# Substitutions in a nanobody against a Bradyrhizobium LprI domain protein

A glutamine on one helix of the target stood out, ringed by hydrogen bonds from the starting nanobody's CDR2 and framework. The target was a lysozyme inhibitor LprI N-terminal domain-containing protein from an unclassified Bradyrhizobium. Every structure and binding outcome here was computed, and none was measured.

Target sequence: MRQATSNAGAGSSANHRQVLSLAAGVALLAGVTTAHAQSTGIASCDDFLTKYDACVVSKVPEAQRAMYKTQIDQTRKAWVDMAKNPSTKATMDATCKQTLDATKASLTAYGCSF

Starting nanobody: QVQLVESGGGSVQAGGSLRLSCAASGNIFYYQAIGWFRQGPGKEREGVASIILLVSTTYYTDSVKGRFTISQDNAKNTIYLQMNSLKPEDTAMYFCAGQWTFRRDLLLARNYDYWGRGTQVTVSS

Predicted starting complex, target first:
């Protein structure tokens, strides 16, 4: 039986199961390593995206959240790709800082902190 | 490279309306900002309206405020320019342009990296 085995990876014993309750807890920590939002590799960009996402979740009215989440997700994808190209990567710190400044002005009414 | 293609230009009488579209060939969020620019006969190219895509913040030149609206449709990777109450002086070739790297002033043409081919708007008296 495979699934559980891992469940059994333990092996030997049988009931193990699902245990690992996640004892492979480390796996849970990073866990499902694929659950993590992808880093751009540029600190000013990652900090901004994290704060903007938190602002949207906590301060933006629910009716508008899906739109902002889409904009954040698509921007993250683009910035990850741009960080792979040395030419565009070189400008990203300045771009993200200037975008933060524009975002502060735009979202102050919602009470977000940046 | 994500391309930008304009459409929706044409001829209209003064007081009429047109909607221009700027469609991206891929993820439009590769551009930090998109701007609409225009060049009338014998004139320099000037900024009309621009938008910062991540935050949907918009800017307009004074002569179009209250008449033109720039907007984004994320699902279609498209930016629109709704032009109402058109005047003969709005006659121009209209261009959609994009910035890879964010640079202020968002209505200044030299701050834009990619330029569409343009679409003609003609407003008759």
């Amino acid at each position: 039986m495979r699934q559980a085995t891992s469940n059994a990876g333990a092996g030997s014993s049988a009931n193990h199961r699902q245990v690992l309750s996640l004892a492979a807890g480390v796996a849970l920590l990073a866990g499902v390593t694929t659950a993590h939002a992808q880093s751009t590799g540029i600190a000013s960009c990652d900090d901004f995206l994290t704060k903007y996402d938190a602002c949207v979740v906590s301060k933006v009215p629910e009716a508008q959240r899906a739109m902002y989440k889409t904009q954040i997700d698509q921007t993250r994808k683009a910035w990850v790709d741009m960080a792979k190209n040395p030419s565009t990567k070189a400008t990203m710190d300045a771009t993200c800082k200037q975008t933060l400044d524009a975002t502060k002005a735009s979202l102050t009414a919602y009470g977000c902190s940046f | 490279q994500v391309q930008l293609v304009e459409s929706g230009g044409g001829s209209v009488q003064a007081g009429g309306s047109l909607r221009l579209s700027c469609a991206a060939s891929g993820n439009i969020f590769y551009y930090q900002a998109i701007g609409w620019f225009r060049q009338g006969p014998g004139k320099e190219r000037e900024g009309v309206a621009s938008i910062i895509l991540l935050v949907s913040t918009t800017y307009y030149t004074d002569s179009v405020k209250g008449r033109f609206t720039i907007s984004q449709d994320n699902a279609k990777n498209t930016i629109y320019l709704q032009m109402n109450s058109l005047k003969p002086e709005d006659t121009a070739m209209y261009f959609c342009a994009g910035q890879w790297t964010f640079r202020r002033d968002l209505l200044l043409a030299r701050n834009y990296d990619y330029w569409g081919r343009g679409t003609q708007v003609t407003v008759s008296s």

With each chain numbered sequentially, not by an antibody scheme, that glutamine was Gln71. Beside it, nanobody Leu54 sat in a largely hydrophobic pocket, while CDR1 lay along the target helix running to Met82 and CDR3 reached target Thr91, Thr95 and Gln98. Each round modified the reference, the best design so far, beginning with this one.

## Round 1: Leu54 to Asn, Arg103 to Met

Changing Leu54 to Asn in CDR2 and Arg103 to Met in CDR3 was predicted to impair binding severely. Leu54 had nestled among target Phe48, Tyr52, Gln71, Ile72 and Thr75, whereas Arg103 only grazed target Gln98. The variant could not be placed reliably. Burying a polar amide was a plausible cost, though the substitutions were not separated.

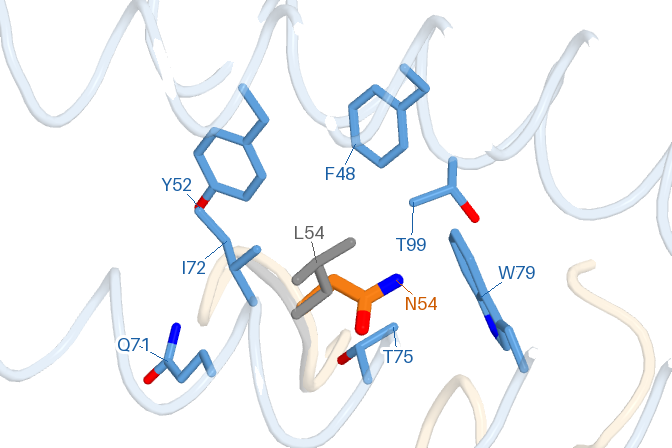
Leu54 to Asn, overlaid on the earlier pose, with the old side chain gray, the new one orange and target residues including Phe48, Tyr52 and Thr75 blue. In every panel, a dashed line is a polar contact in that particular model; the discussion ignores those that don't recur across predictions.

## Round 2: Asn27 to Ser, Arg104 to Lys

With Asn27 to Ser in CDR1 and Arg104 to Lys in CDR3, predicted affinity increased greatly, and this became the reference. Ser27 gave up a hydrogen bond to the target Gln74 backbone, and Lys104, like the arginine, only brushed target Gln98. Elsewhere, Leu54 reached target Leu49 and the Leu53 backbone bonded to target Gln71, although Thr57 lost its bond to target Ser106. CDR2 may have seated better, but neither substitution's own contacts explained the gain.

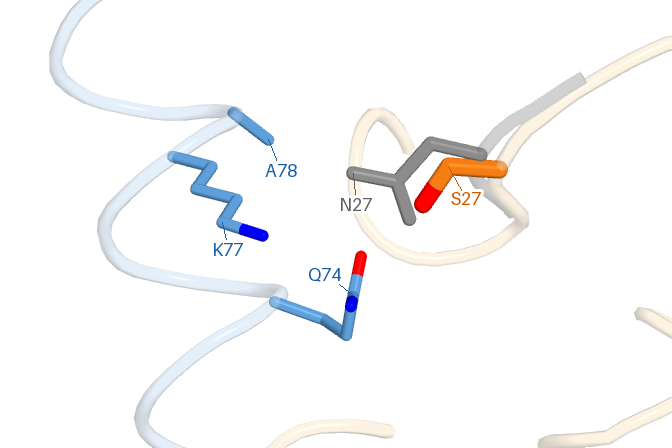
Asn27 to Ser, beside target Gln74, Lys77 and Ala78.

## Round 3: Val55 to Trp

The variant carrying Val55 to Trp in CDR2 was expected to be a much weaker binder. The indole kept valine's target partners, Tyr52 and Thr103, and added Tyr68, Ser106 and Leu107. However, nanobody Ile52, Leu54 and Asn74 all lost some packing, suggesting that the bulky ring disturbed the fit around it.

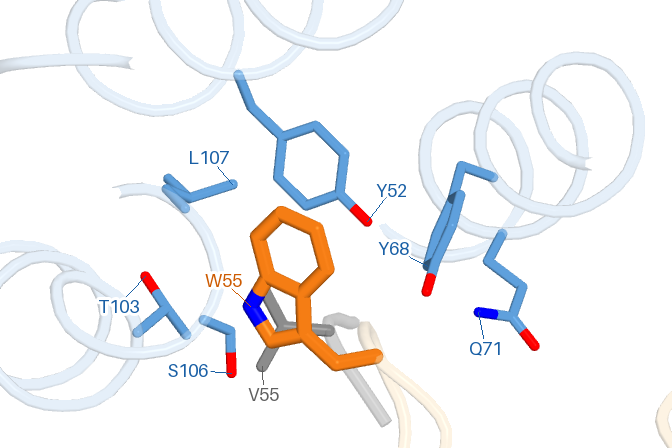
Val55 to Trp, among target Tyr52, Tyr68, Thr103, Ser106 and Leu107.

## Round 4: Phe102 to His

Predicted affinity decreased sharply with Phe102 to His in CDR3. The phenylalanine had rested on target Thr95, Gln98 and Ala102, its backbone hydrogen-bonded to Thr95. Histidine lost hold of Thr95, and nanobody Gln32 lost its bond to target Trp79. A smaller, more polar ring probably covered this helix face less well.

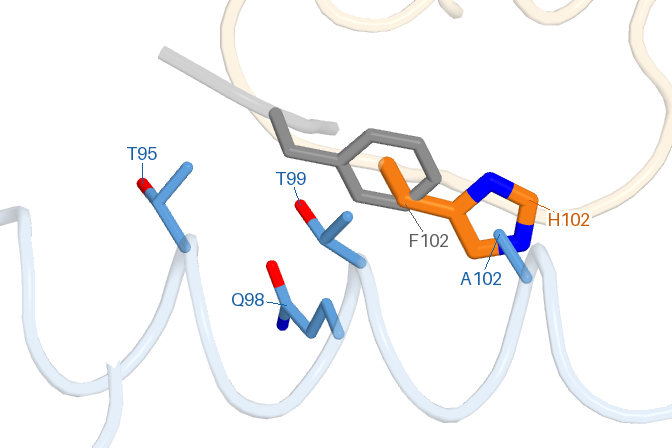
Phe102 to His, against target Thr95, Gln98, Thr99 and Ala102.

## Round 5: Leu54 to Trp, Tyr59 to Leu

Together, Leu54 to Trp and Tyr59 to Leu in CDR2 were predicted to impair binding greatly. No dependable complex emerged. Tyr59 had merely skimmed target Ala102, so the likelier cause was an indole too large for the leucine's pocket, though neither change was tried alone.

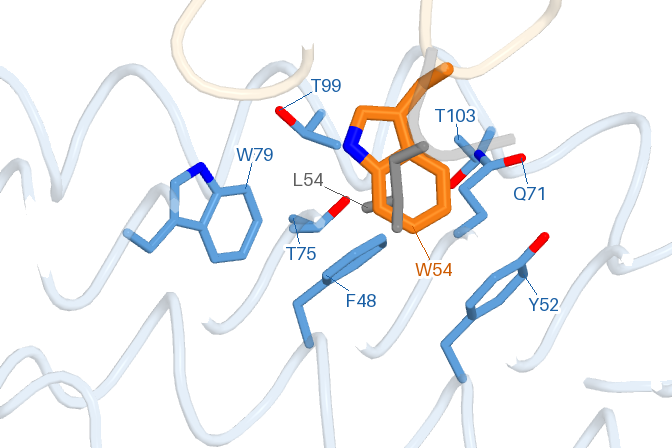
Leu54 to Trp, with target Phe48, Tyr52, Thr75 and Trp79.

## Round 6: Phe102 to Tyr, Lys104 to Leu

A much weaker binder was expected from Phe102 to Tyr with Lys104 to Leu, both in CDR3. Its position on the target was uncertain. The added hydroxyl may have been unwelcome where the ring met target Thr95, Gln98 and Ala102, but removing the lysine's charge could also have mattered.

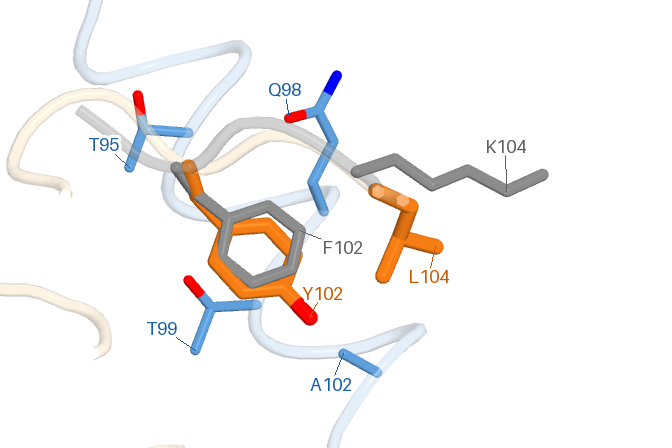
Phe102 to Tyr and Lys104 to Leu, near target Thr95, Gln98 and Ala102.

## Round 7: Leu53 to Gln, Lys104 to His

Leu53 to Gln in CDR2 and Lys104 to His in CDR3 brought a large decrease in predicted affinity. Residue 53 kept its backbone bond to target Gln71, His104 made no consistent contact, and Thr57 regained its bond to target Ser106. These small differences did not account for the loss.

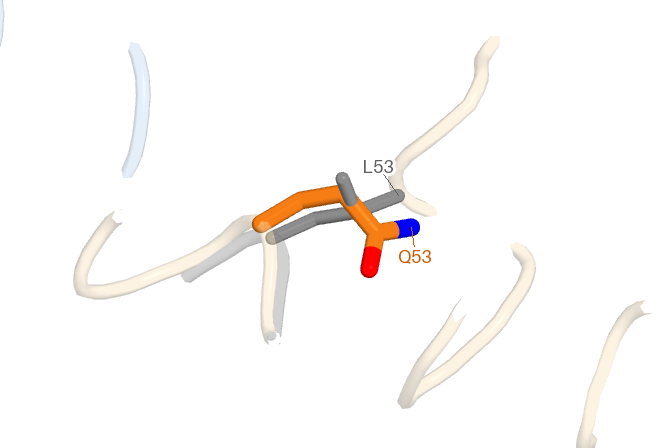
Leu53 to Gln, with no target residue near enough to show.

## Round 8: Leu54 to Thr, Phe102 to Ser

Pairing Leu54 to Thr with Phe102 to Ser was predicted to impair binding badly. Thr54 hydrogen-bonded to target Thr75 but fell short of Leu49 and Ile72, while Ser102 bonded to target Thr99 but lost Ala102. The new polar contacts apparently could not repay the lost hydrophobic burial.

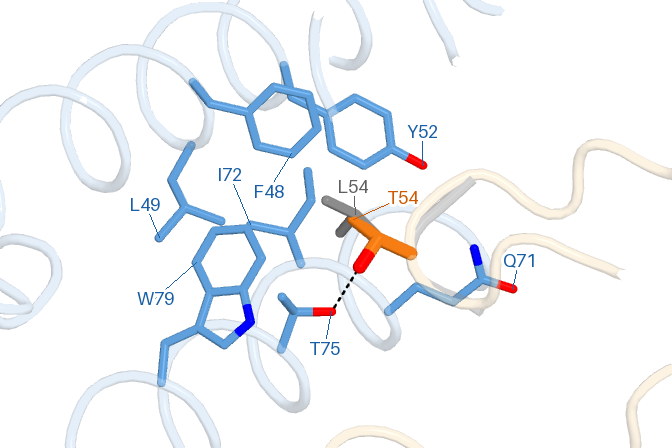
Leu54 to Thr, among target Phe48, Leu49, Tyr52, Ile72 and Thr75.

## Round 9: Leu54 to Ala, Phe102 to Leu

Predicted affinity was about unchanged by Leu54 to Ala with Phe102 to Leu, so the round 2 reference stayed. Ala54 kept its backbone bonds to target Tyr52 and Gln71 but packed only against Thr75, while neighbouring Val55 picked up target Phe48. Leu102 covered target Thr95, Gln98 and Thr99. Nonpolar replacements, helped by local repacking, seemed tolerable even when smaller.

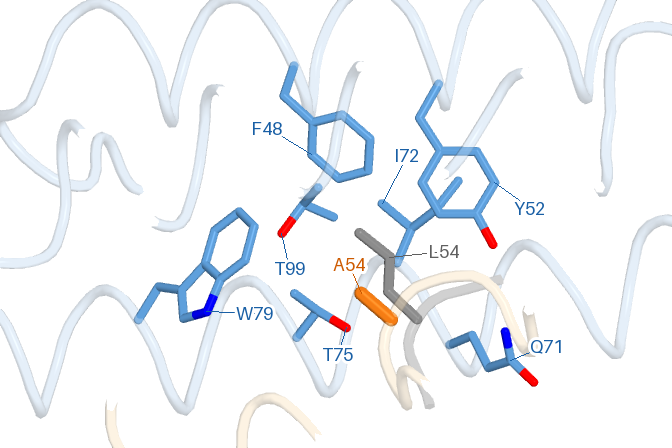
Leu54 to Ala, with target Phe48, Tyr52, Gln71 and Thr75.

## Round 10: Ser27 to Glu

Ser27 to Glu in CDR1 was predicted neither to improve nor to impair binding appreciably, and was not kept. Both side chains only grazed target Gln74, so this peripheral position probably left the carboxylate in solvent.

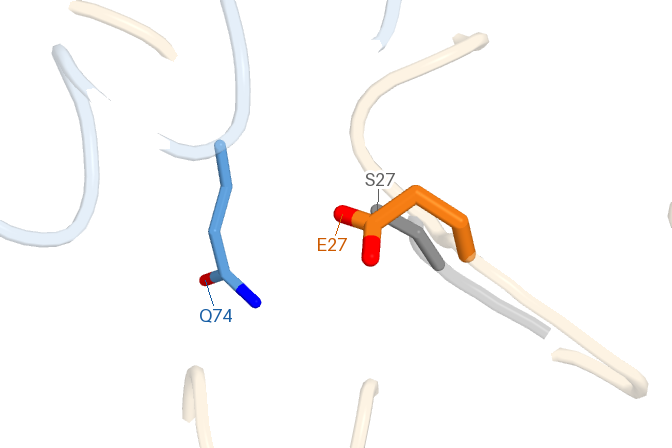
Ser27 to Glu, next to target Gln74.

## Round 11: Leu54 to Gln, Ser56 to Leu

The CDR2 pair Leu54 to Gln and Ser56 to Leu was expected to make a weaker binder. Gln54 lay against target Thr75 and Trp79, giving up packing with Phe48, Leu49, Tyr52 and Ile72. Leu56 traded serine's hydrogen bond to target Gln71 for packing there and on Met67, and framework Gln72 also lost its bond to Gln71. Either the emptier pocket or the thinner polar network could have been responsible.

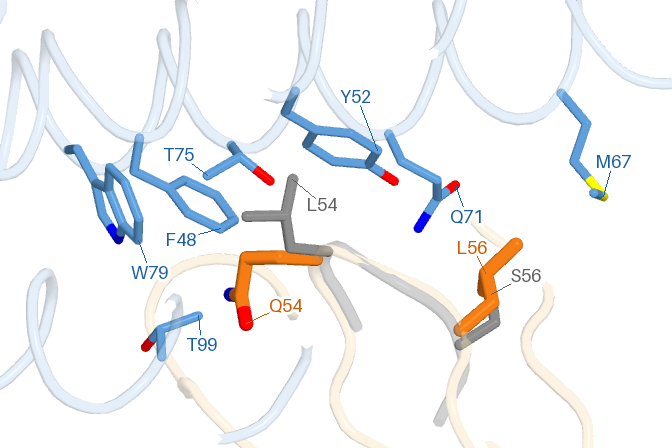
Leu54 to Gln and Ser56 to Leu, with target Met67, Gln71, Thr75 and Trp79.

## Round 12: Phe102 to Ser

On its own, Phe102 to Ser decreased predicted affinity steeply. No trustworthy binding mode remained, presumably because serine could not replace the ring's broad nonpolar contact with target Thr95, Gln98 and Ala102. This substitution might therefore have sufficed for the loss in round 8.

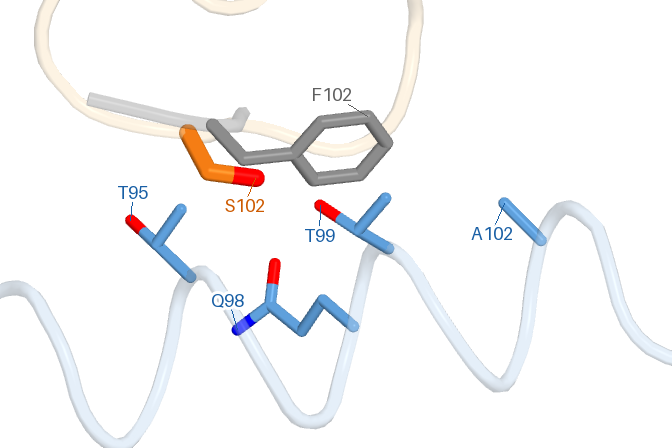
Phe102 to Ser, overlaid on the earlier pose beside target Thr95, Gln98 and Ala102.

## Round 13: Thr57 to Ile

Thr57 to Ile in CDR2 was predicted to improve binding, and the variant became the reference. Threonine had only brushed target Thr103 and Ser106, whereas isoleucine packed against both and reached Leu107, as Val55 now did too. Keeping the branched shape while adding nonpolar surface apparently outweighed the loss of Ile52's packing and of some CDR2 backbone bonding.

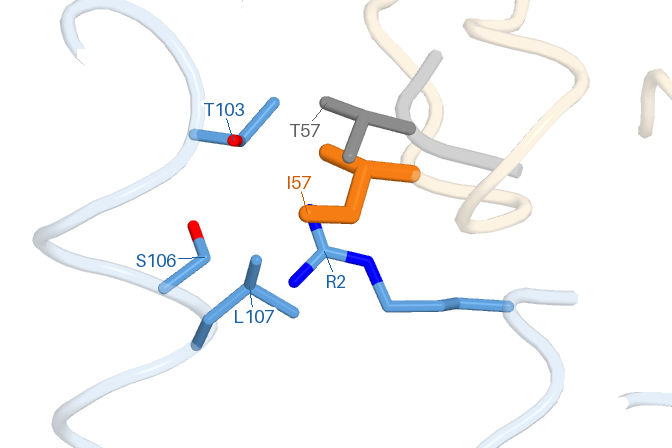
Thr57 to Ile, facing target Thr103, Ser106 and Leu107.

## Round 14: Val55 to Leu, Phe102 to Tyr

After Val55 to Leu and Phe102 to Tyr, the nanobody was expected to be a far weaker binder. Val55 had fitted against target Tyr52 and Leu107, but the new complex was too uncertain to interpret. Tyrosine's recurrence from round 6 cast suspicion on its hydroxyl, although the longer leucine might also have crowded CDR2.

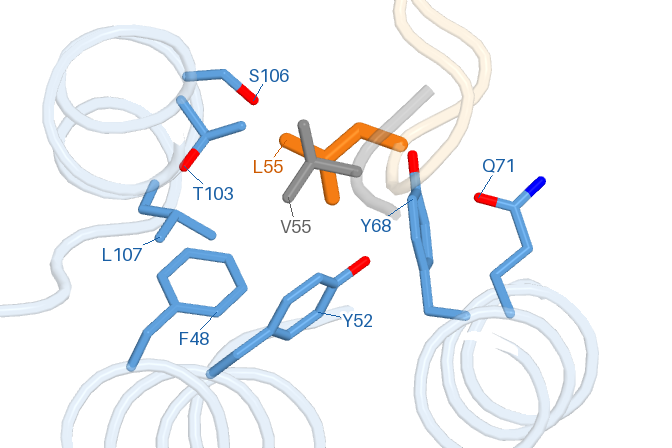
Val55 to Leu, near target Tyr52, Tyr68, Thr103 and Leu107.

## Round 15: Tyr30 to Val, Leu53 to Phe

Predicted affinity decreased greatly with Tyr30 to Val in CDR1 and Leu53 to Phe in CDR2. The variant found no convincing placement. Tyr30 had covered target Ala78, Asp81 and Met82 and hydrogen-bonded to Asp81. Valine lacks both that reach and the hydroxyl, though added bulk at position 53 may have contributed.

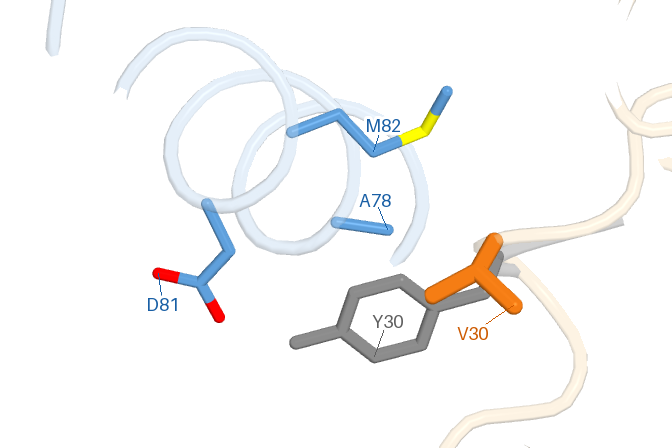
Tyr30 to Val, opposite target Ala78, Asp81 and Met82.

## Round 16: Leu53 to Ile

Leu53 to Ile left predicted affinity essentially level, and the reference stood. Either isomer made only glancing contact with target Gln71, and the remaining interface was undisturbed, as befits a conservative exchange at a marginal contact.

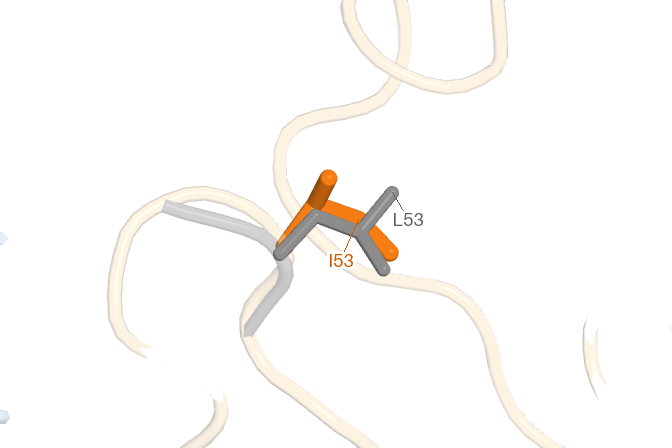
Leu53 to Ile, with no target residue within drawing range.

## Round 17: Ser56 to Tyr

Substituting Ser56 to Tyr in CDR2 was predicted to impair binding. Tyrosine still hydrogen-bonded to target Gln71 and added packing there and on Met67, but framework Asn74 lost its own bond and packing with Gln71. As in round 11, a larger residue here seemed to displace a framework partner of that glutamine.

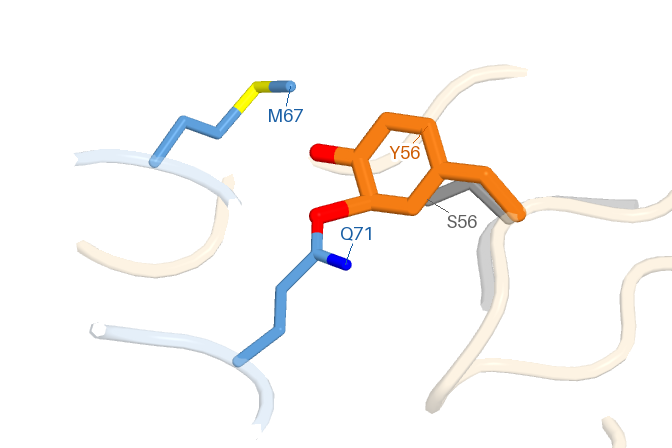
Ser56 to Tyr, beside target Met67 and Gln71.

## Round 18: Leu54 to Ile, Ile57 to Pro

A binder of similar strength was expected from Leu54 to Ile with Ile57 to Pro, and neither was carried forward. Ile54 kept target Phe48, Tyr52 and Thr75 but not Leu49 or Ile72, and Pro57 retained only target Thr103. Restored backbone bonds to target Tyr52 and Gln71, with extra packing from nanobody Ile52 and Val55, may have compensated.

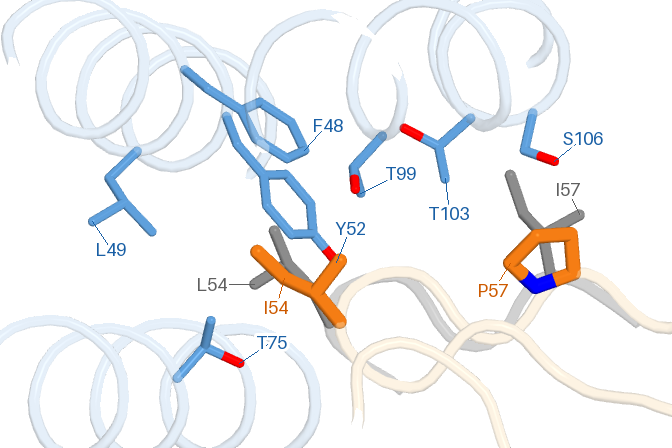
Leu54 to Ile and Ile57 to Pro, with target Phe48, Tyr52, Thr75 and Thr103.

## Round 19: Leu54 to His, Phe102 to Leu

Leu54 to His with Phe102 to Leu was predicted to impair binding heavily. His54 bonded to target Thr75 and leaned on Trp79, leaving Phe48, Leu49, Tyr52 and Ile72. The nanobody shifted, and Val55 and Ile57 came off target Leu107. Since Leu102 had been tolerated in round 9, albeit in a different background, histidine was the likelier cause.

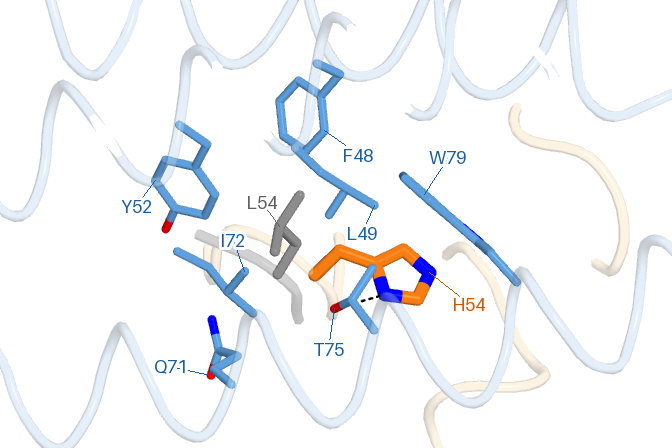
Leu54 to His, among target Phe48, Tyr52, Thr75 and Trp79.

## The final design: Asn27 to Ser, Thr57 to Ile, Arg104 to Lys

The round 13 reference was the best overall. It had a confidently modelled interface and was expected to be a much stronger binder than the starting nanobody.

Final sequence: QVQLVESGGGSVQAGGSLRLSCAASGSIFYYQAIGWFRQGPGKEREGVASIILLVSITYYTDSVKGRFTISQDNAKNTIYLQMNSLKPEDTAMYFCAGQWTFRKDLLLARNYDYWGRGTQVTVSS

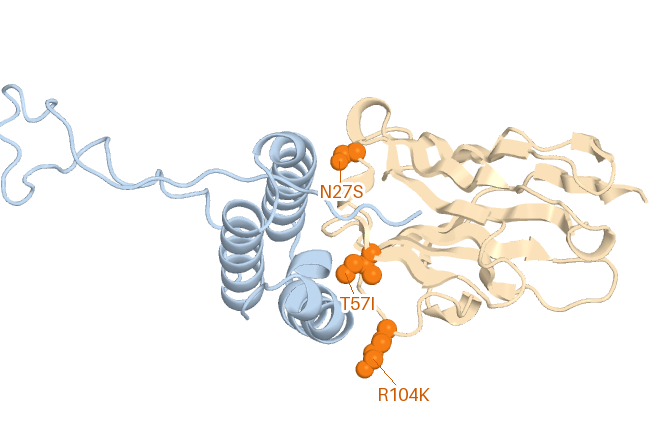
The final complex, with the target pale blue, the nanobody pale orange and the substituted Ser27, Ile57 and Lys104 side chains as orange spheres.

## What this target wants from a binder

The predictions favored nonpolar side chains at the main packing sites. Nanobody position 54 suited an aliphatic residue in the pocket of target Phe48, Leu49, Tyr52, Ile72 and Thr75. Leucine was retained, and isoleucine and alanine were tolerated alongside other changes. Position 102 suited phenylalanine across the target helix from Thr95 to Ala102, with leucine tolerated in one pairing. A compact Val55 and a hydrophobic Ile57 covered the patch around target Leu107.

The favored polar contacts centred on target Gln71, held by a small Ser56 and framework Gln72 and Asn74. In CDR1, Phe29 packed nearby, Tyr30 bonded to target Asp81 and Gln32 to target Trp79, though none was tested alone. Ser27 and Lys104 were favored as a pair, for unclear reasons.

The predictions argued against polar residues at 102, polar or very large ones at 54 (always tested with another substitution), and bulky ones at 55 or 56. Extra contact from a larger side chain did not raise predicted affinity when it came from Trp55 or Tyr56, each of which cost its neighbours some of their hold.